# Designing a minibinder for Enhancer of yellow 2 transcription factor

The target is Enhancer of yellow 2 transcription factor, from the melanogaster group.

Target sequence: MPNSKETGTDPDPVDDLKLSGSDSVALKDLLQKRLLECGWRKDIEEMIRHTIEERGVANLSRDQLAAEIVPHARALVPDVIKKEMLMRVRAALESSLPPEKN

Starting binder: GPLSPEDIENSGGPNGFMDDVKFVQRVRKRILKKIKKARKKHPKASKKKIKKLIRKIIKKVIKKAIKEAGGNQDAIDLLNVLAAVVKKRFLN

Co-folded model of the target and the binder:
């Protein structure tokens, strides 16, 4: 997705804090890889099955069931992976800065 | 059809983190626009005065953005990263 909206001034260092499109793709790919490696998808399958048993399919629509599960699914992401993602976002933002000014 | 891990992943897994990143990028743009405006409005301001203005801009925008995040801790963590990066760039 191109960010076609310019932030106004090209020579202004303001644009240098932008996370690039290739950085965004790399971050998403890394997160997906880490989730696959740690068994997150299998954990979610079990959570879905358990939630359906507990609540019964007749009580919730598909969207309502998903909305109930999503917060727990985000909490299942191991902290080590979240920390890795945060460090990579910080590094990408810092590397996009101009040299520190005098 | 039956709900799958892919459906959850698309709603809150990797795509949810990238939505949080997009939200934080909007906040970044807001901070940078306000800093640019403050510099333009005060072209003769001392270095010390401009830093005070920038500090206030960062604090106000980040505080409001944390409220907008509505308890989404992943977004809040990213906002704290953003705050640290912009403070380092503009206040040192």
């Amino acid at each position: 997705m191109p960010n076609s909206k310019e932030t106004g001034t090209d020579p202004d260092p303001v644009d240098d804090l932008k996370l690039s499109g290739s950085d965004s793709v790399a971050l998403k790919d890394l997160l997906q890889k880490r989730l696959l490696e740690c068994g997150w998808r299998k954990d979610i399958e079990e959570m879905i099955r358990h939630t359906i048993e507990e609540r019964g399919v007749a009580n919730l629509s598909r969207d309502q069931l998903a909305a109930e599960i999503v917060p727990h699914a985000r909490a299942l992401v191991p902290d080590v992976i979240k920390k890795e993602m945060l460090m990579r976002v910080r590094a990408a933002l810092e590397s996009s800065l101009p040299p520190e000014k005098n | 059809g039956p709900l799958s891990p892919e459906d959850i992943e698309n709603s809150g897994g990797p795509n949810g983190f990238m939505d949080d990143v997009k939200f934080v990028q909007r906040v970044r743009k807001r901070i940078l626009k306000k800093i640019k405006k403050a510099r333009k409005k005060h072209p003769k301001a001392s270095k010390k005065k401009i830093k005070k203005l920038i500090r206030k801009i960062i604090k106000k925008v980040i505080k409001k953005a944390i409220k907008e995040a509505g308890g989404n801790q992943d977004a809040i963590d990213l906002l704290n990263v953003l705050a640290a990066v912009v403070k380092k760039r503009f206040l040192n």

All structures and outcomes here are computed predictions, with no experiment to confirm them.

## Helix 4 and its surroundings

Problem, trial 1: Is the V85R variant predicted to bind more poorly than the starting design?

Solution: Yes, far more poorly, so the starting design remains the template, our best so far. V85, on binder helix 4, rests against target L93. Arginine trades that contact for a salt bridge to target E94, while binder P14 and N15 lose contacts elsewhere. A charge pair seems a poor substitute for hydrophobic packing here.

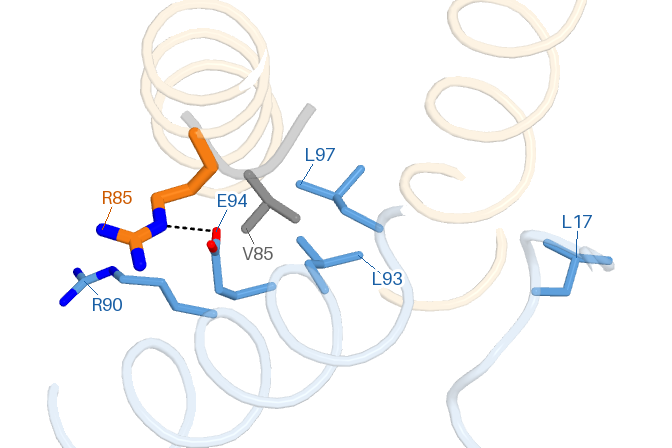
V85R near target L93 and E94, with the old side chain gray, the new one orange and target residues blue. Here and below, any dashes link polar atoms that lie close in one sampled model; the description keeps to bonds found in a majority of the models.

Problem, trial 2: Would R28Y+V85Q tighten or loosen the grip on the target?

Solution: Loosen it, by prediction. On binder helix 2, Y28 still meets target L17 but loses arginine's hydrogen bond to that residue's backbone and its contact with target K18. Q85 keeps target L93 and adds E94. Either the lost hydrogen bond or the polar glutamine could be responsible.

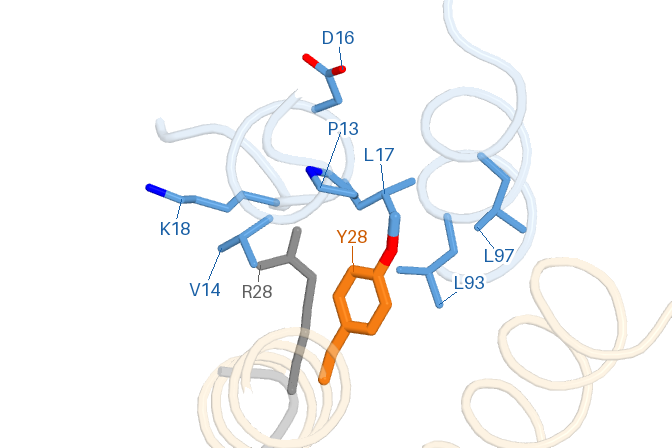
R28Y near target D16, L17 and K18.

Problem, trial 3: Were the binder to carry V81F+V85I, how would it fare?

Solution: Likely worse than the template. On helix 4, F81 touches target R90 as valine does, and I85 extends from target L93 to E94 and L97. The binder shifts, and its F17 leaves target L31. Added bulk may disturb the fit even when it is hydrophobic, though neither replacement is tested alone.

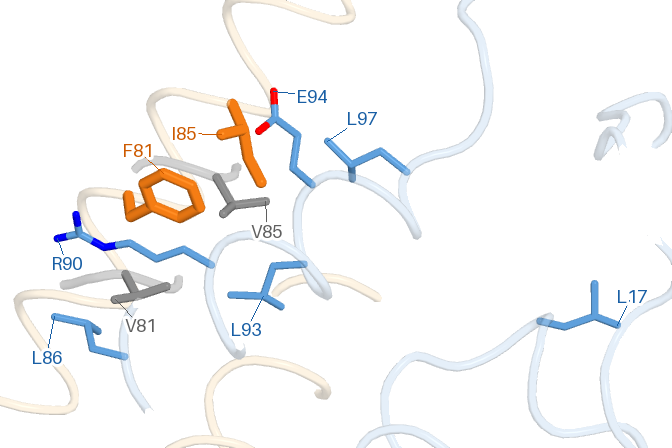
V81F+V85I near target R90, L93, E94 and L97.

Problem, trial 4: D77Y+V86D would impair recognition of the target. True?

Solution: True, as modelled. On helix 4, Y77 keeps aspartate's contact with target L86 and adds a hydrogen bond to target R90. Binder V86 only grazes target L17, and D86 finds no lasting partner. The new bond apparently fails to offset other changes, including binder N15's lost hydrogen bond to target K28.

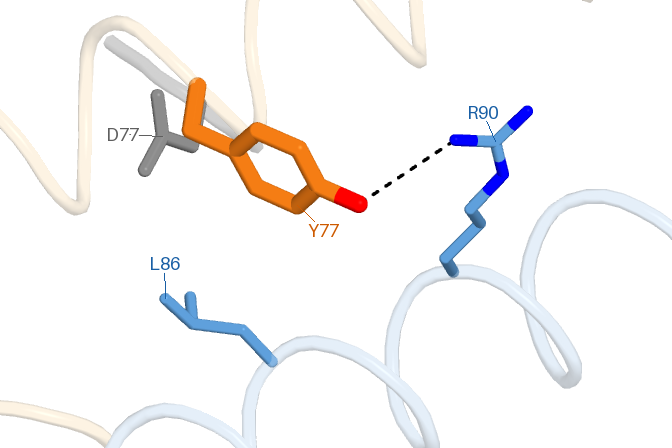
D77Y near target L86 and R90, with the old binder overlaid on the new pose.

Problem, trial 5: Is the V81M variant a poorer binder than the template?

Solution: No, it is predicted to be equivalent, and we keep valine. Methionine reaches beyond target R90 to L86, V89 and L93, but binder D77 and L78 lose target L86, and binder V85 loses target L93. It seems merely to take over its neighbours' work.

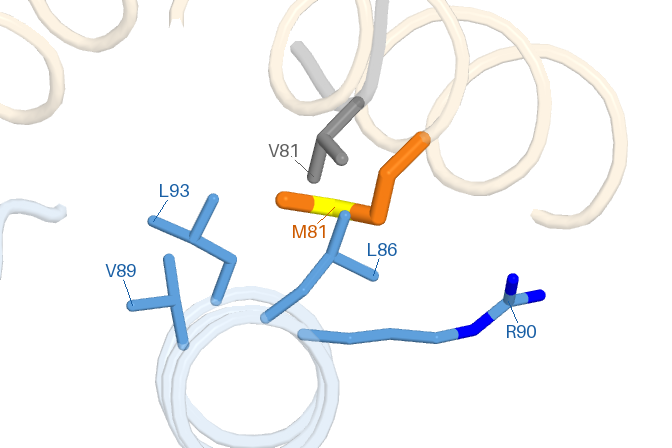
V81M among target L86, V89, R90 and L93.

Problem, trial 6: Would D77F tighten or loosen the grip?

Solution: Loosen it greatly, the prediction says. Phenylalanine lies against target L86, as aspartate does, but binder D74 loses its salt bridge to target K82 and binder V85 leaves target L93. Both aromatic replacements at position 77 remove an acid near the target's basic K82 and R90, which may matter more than hydrophobic surface.

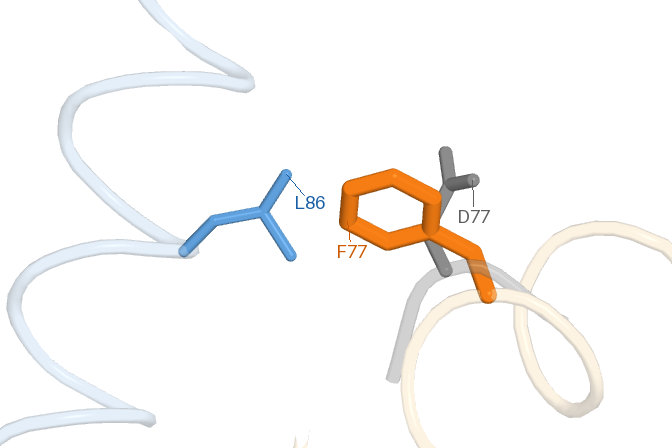
D77F beside target L86.

## The binder's ends and the start of helix 2

Problem, trial 7: Were the binder to carry P5A, how would it fare?

Solution: Likely better, and this becomes the template. On helix 1, alanine preserves proline's contacts with target R41, I44 and E45 and adds a backbone hydrogen bond to E45. Proline has no amide hydrogen to donate, so freeing that backbone position plausibly explains the gain.

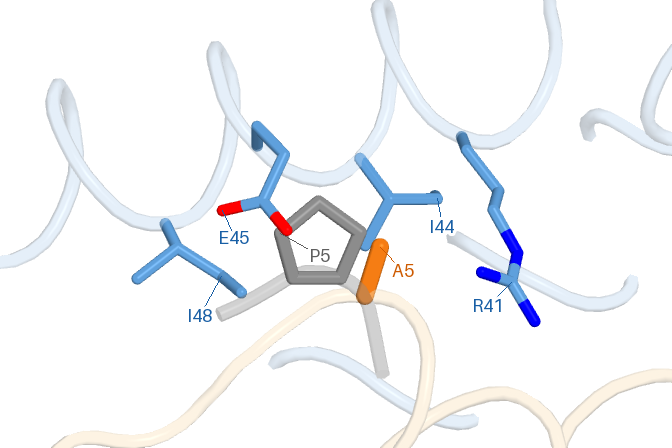
P5A near target R41, I44 and E45.

Problem, trial 8: P14K would impair recognition. True?

Solution: Not true; predicted recognition holds steady, and the template keeps proline. P14, early in helix 2, sits against target L31 and L35, whereas lysine makes no persistent contact. The contacts do not explain why this loss is tolerated.

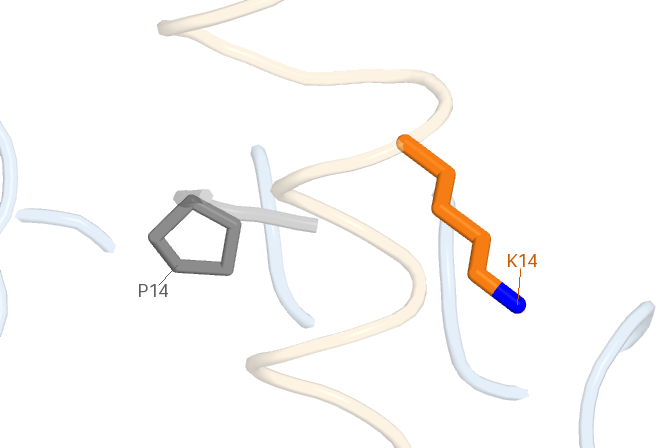
P14K with the old binder overlaid on the new pose and no target residue near enough to draw.

Problem, trial 9: Is the K44Y+F90Y variant a poorer binder than the template?

Solution: No, it is expected to be equivalent, and neither replacement is kept. Binder loop position 44 has no stable target partner before or after. On helix 4, Y90 meets target E100 just as phenylalanine does, so its hydroxyl appears to add little.

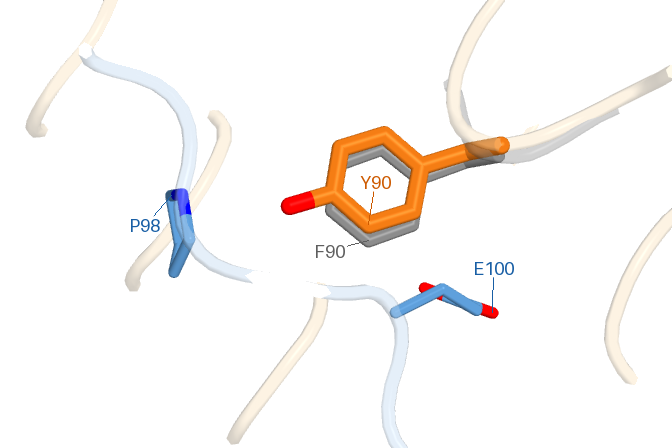
F90Y near target P98 and E100.

Problem, trial 10: Would L3W+A5D tighten or loosen the grip?

Solution: Tighten it, by prediction, and both replacements enter the template. In the binder's opening loop, W3 retains leucine's contacts with target I48, L65 and A66 but leaves R62. D5 exchanges alanine's packing and backbone hydrogen bond for a salt bridge to target R41. Binder I8 also moves, from target A66, I69 and V70 to W40, R41 and E45. A broad ring suits a hydrophobic patch and an acid suits arginine, but we cannot divide the credit.

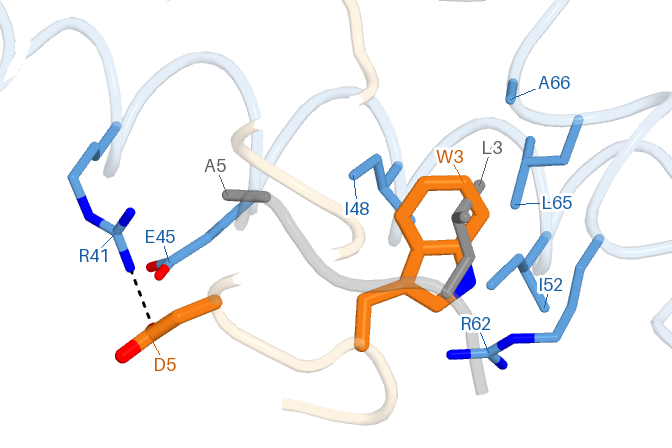
L3W+A5D near target R41, I48, L65 and A66.

Problem, trial 11: Were the binder to carry F17I, how would it fare?

Solution: Likely far worse than the template. From helix 2, F17 spans target L27, L31, M85 and V89, while isoleucine reaches only L31 and M85. Both side chains are hydrophobic, so the ring's size and shape are probably what this pocket needs.

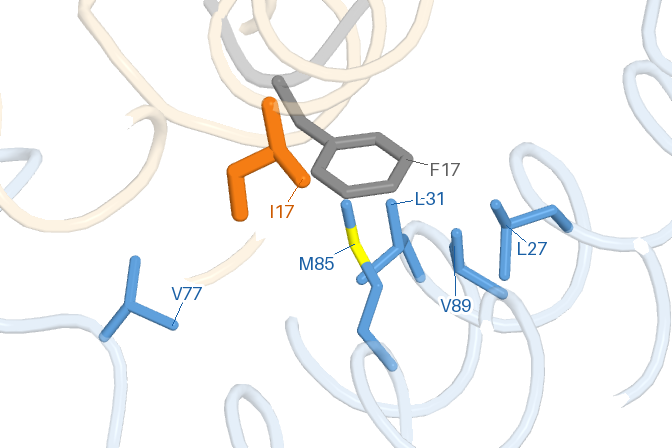
F17I among target L27, L31, M85 and V89.

## The junction of helices 1 and 2

Problem, trial 12: G12S+K64E would impair recognition. True?

Solution: Not true; computed recognition stays level, and the template stands. Binder loop residue G12 skims target V70 and R74, while serine settles against V70 and A73. Position 64, on binder helix 3, has no regular target contact with either charge. A small side chain seems to fit the loop without clear benefit.

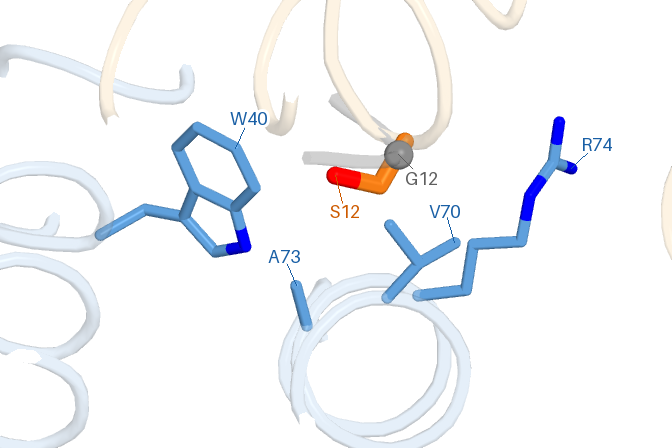
G12S near target V70, A73 and R74.

Problem, trial 13: Is the N10F+G12K variant a poorer binder than the template?

Solution: Yes, it is predicted to be poorer. On helix 1, N10 only brushes target V70, whereas F10 leans on target A66. K12 turns to target Q32, and binder I8 loses target W40 and E45. Larger side chains may unsettle this junction, though either replacement could be the cause.

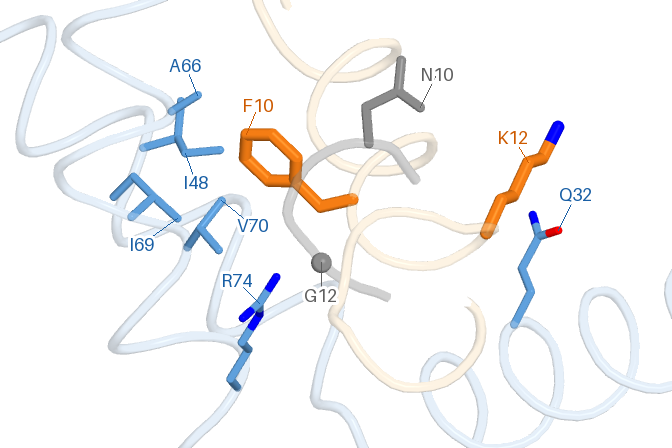
N10F+G12K near target Q32, A66 and V70.

Problem, trial 14: Would N10M tighten or loosen the grip?

Solution: Neither, by prediction, so asparagine stays. Methionine swaps a faint touch on target V70 for faint touches on K28 and Q32. Binder D5 loses its salt bridge to target R41, while D5 and I8 gain packing against target I48. Helix 1 may have alternative placements of similar merit.

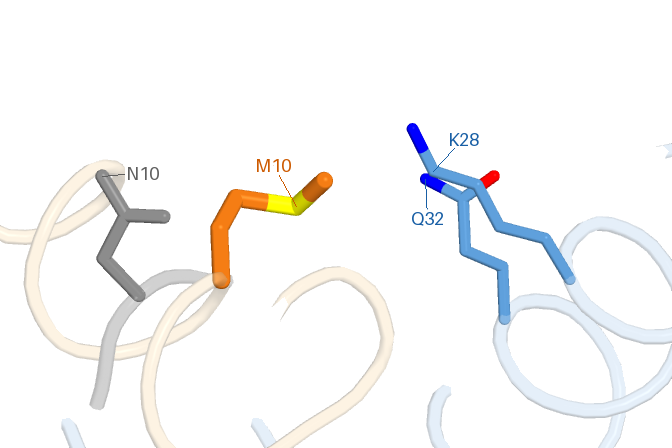
N10M near target K28 and Q32.

Problem, trial 15: Were the binder to carry G13V, how would it fare?

Solution: Likely worse than the template. G13, at the start of helix 2, lies lightly against target L31, L35 and W40. Valine presses on target W40, A73, R74 and V77, but binder P14 loses target L35, and binder D5 nears the like charge of target E45. Glycine may permit a close fit that a branched side chain obstructs.

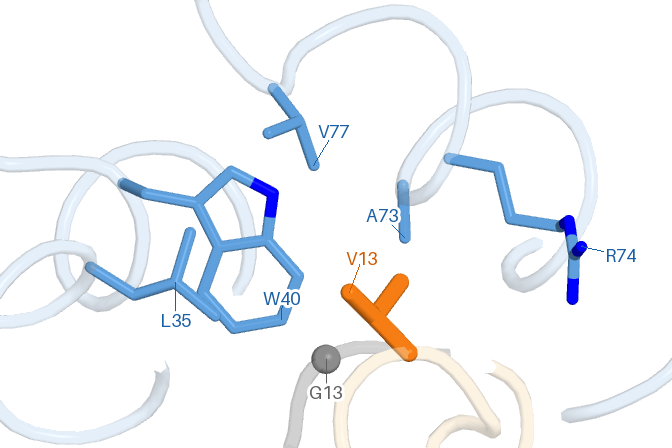
G13V near target W40, A73, R74 and V77.

## Edges and polar contacts

Problem, trial 16: K33L would impair recognition. True?

Solution: Not true; modelled recognition is about the same, and lysine stays. Either residue at this helix 2 position touches target V14. Lysine's hydrocarbon stem probably already supplies what leucine offers.

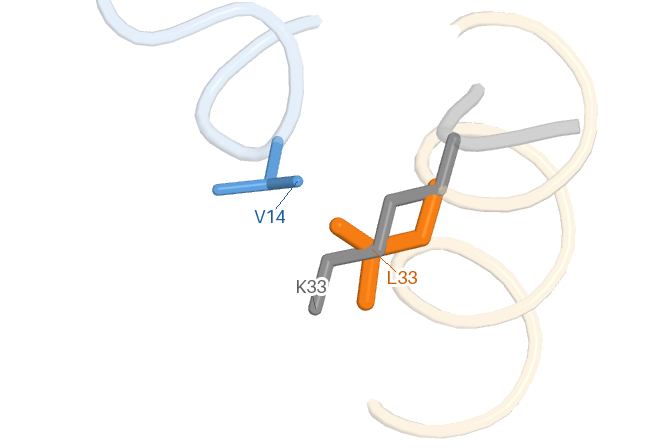
K33L beside target V14.

Problem, trial 17: Is the W3L+E9W variant a poorer binder than the template?

Solution: Yes, it is expected to be poorer. L3 holds the same target residues as tryptophan: I48, L65 and A66. On helix 1, W9 gives up glutamate's hydrogen bond to target Q32 and spreads over Q32, L35, L36 and W40, while binder Q25 and N72 lose hydrogen bonds to the target. This fits a preference for tryptophan at position 3, glutamate at position 9, or both.

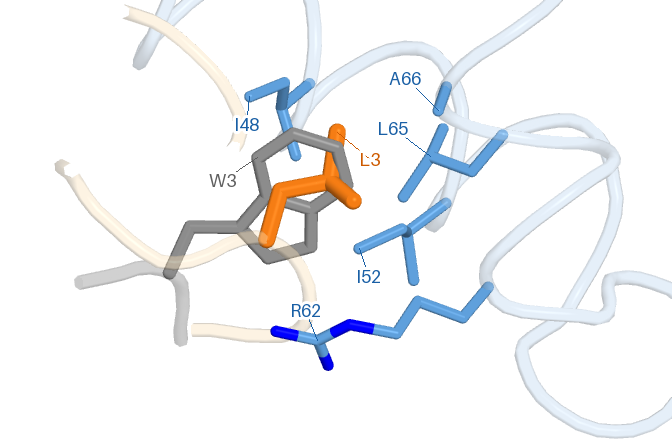
W3L near target I48, L65 and A66.

Problem, trial 18: Would R89N tighten or loosen the grip?

Solution: Loosen it, as computed. R89, on helix 4, forms a salt bridge with target D16 and lies along target L97 and P98. The shorter, neutral asparagine retains only L97, suggesting that charge and reach matter here.

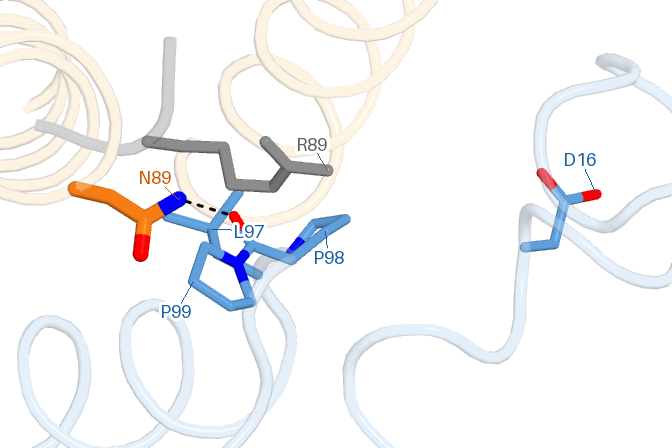
R89N near target D16, L97 and P98.

Problem, trial 19: Were the binder to carry D20Y, how would it fare?

Solution: Likely worse than the template. On helix 2, D20's salt bridge to target R74 becomes a hydrogen bond from tyrosine, and binder N72 and D74 also lose their bonds to that arginine. The small acid appears to support a wider polar network.

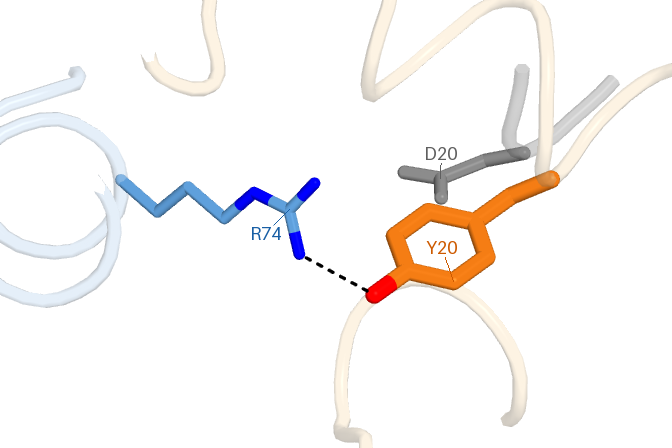
D20Y beside target R74.

## The whole interface

The best design is the template from trial 10, which differs from the start by L3W+P5D and has a confidently predicted interface.

Final sequence: GPWSDEDIENSGGPNGFMDDVKFVQRVRKRILKKIKKARKKHPKASKKKIKKLIRKIIKKVIKKAIKEAGGNQDAIDLLNVLAAVVKKRFLN

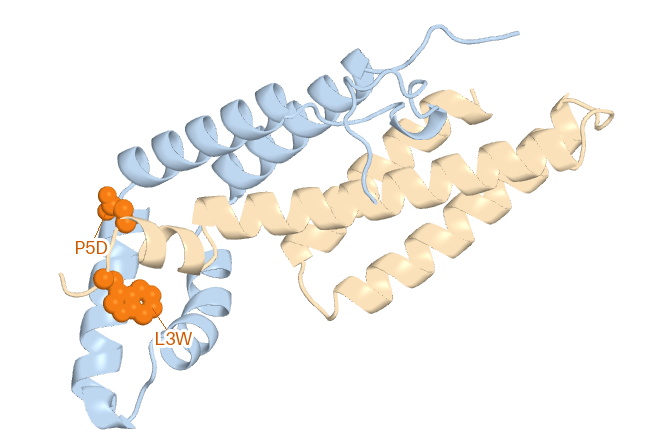
The final complex, with the target pale blue, the binder pale orange and the side chains of L3W+P5D as orange spheres.

What, then, does this target want? At the hydrophobic centre, the predictions favor a large aromatic residue at binder position 17, spanning target L27, L31, M85 and V89, and a compact valine at position 85 against target L93. Around these, they favor complementary charges: binder D20 for target R74, binder R89 for target D16, and probably an acid at binder position 77.

At the binder's N-terminus, they favor W3 against target I48, L65 and A66 together with D5 near target R41. Alanine also does better than proline at position 5.

They argue against shrinking binder F17, enlarging G13, putting arginine at position 85, or replacing D20 or D77 with an aromatic residue. Extra contacts alone are a poor guide, since several larger side chains gain partners while other binder residues lose theirs.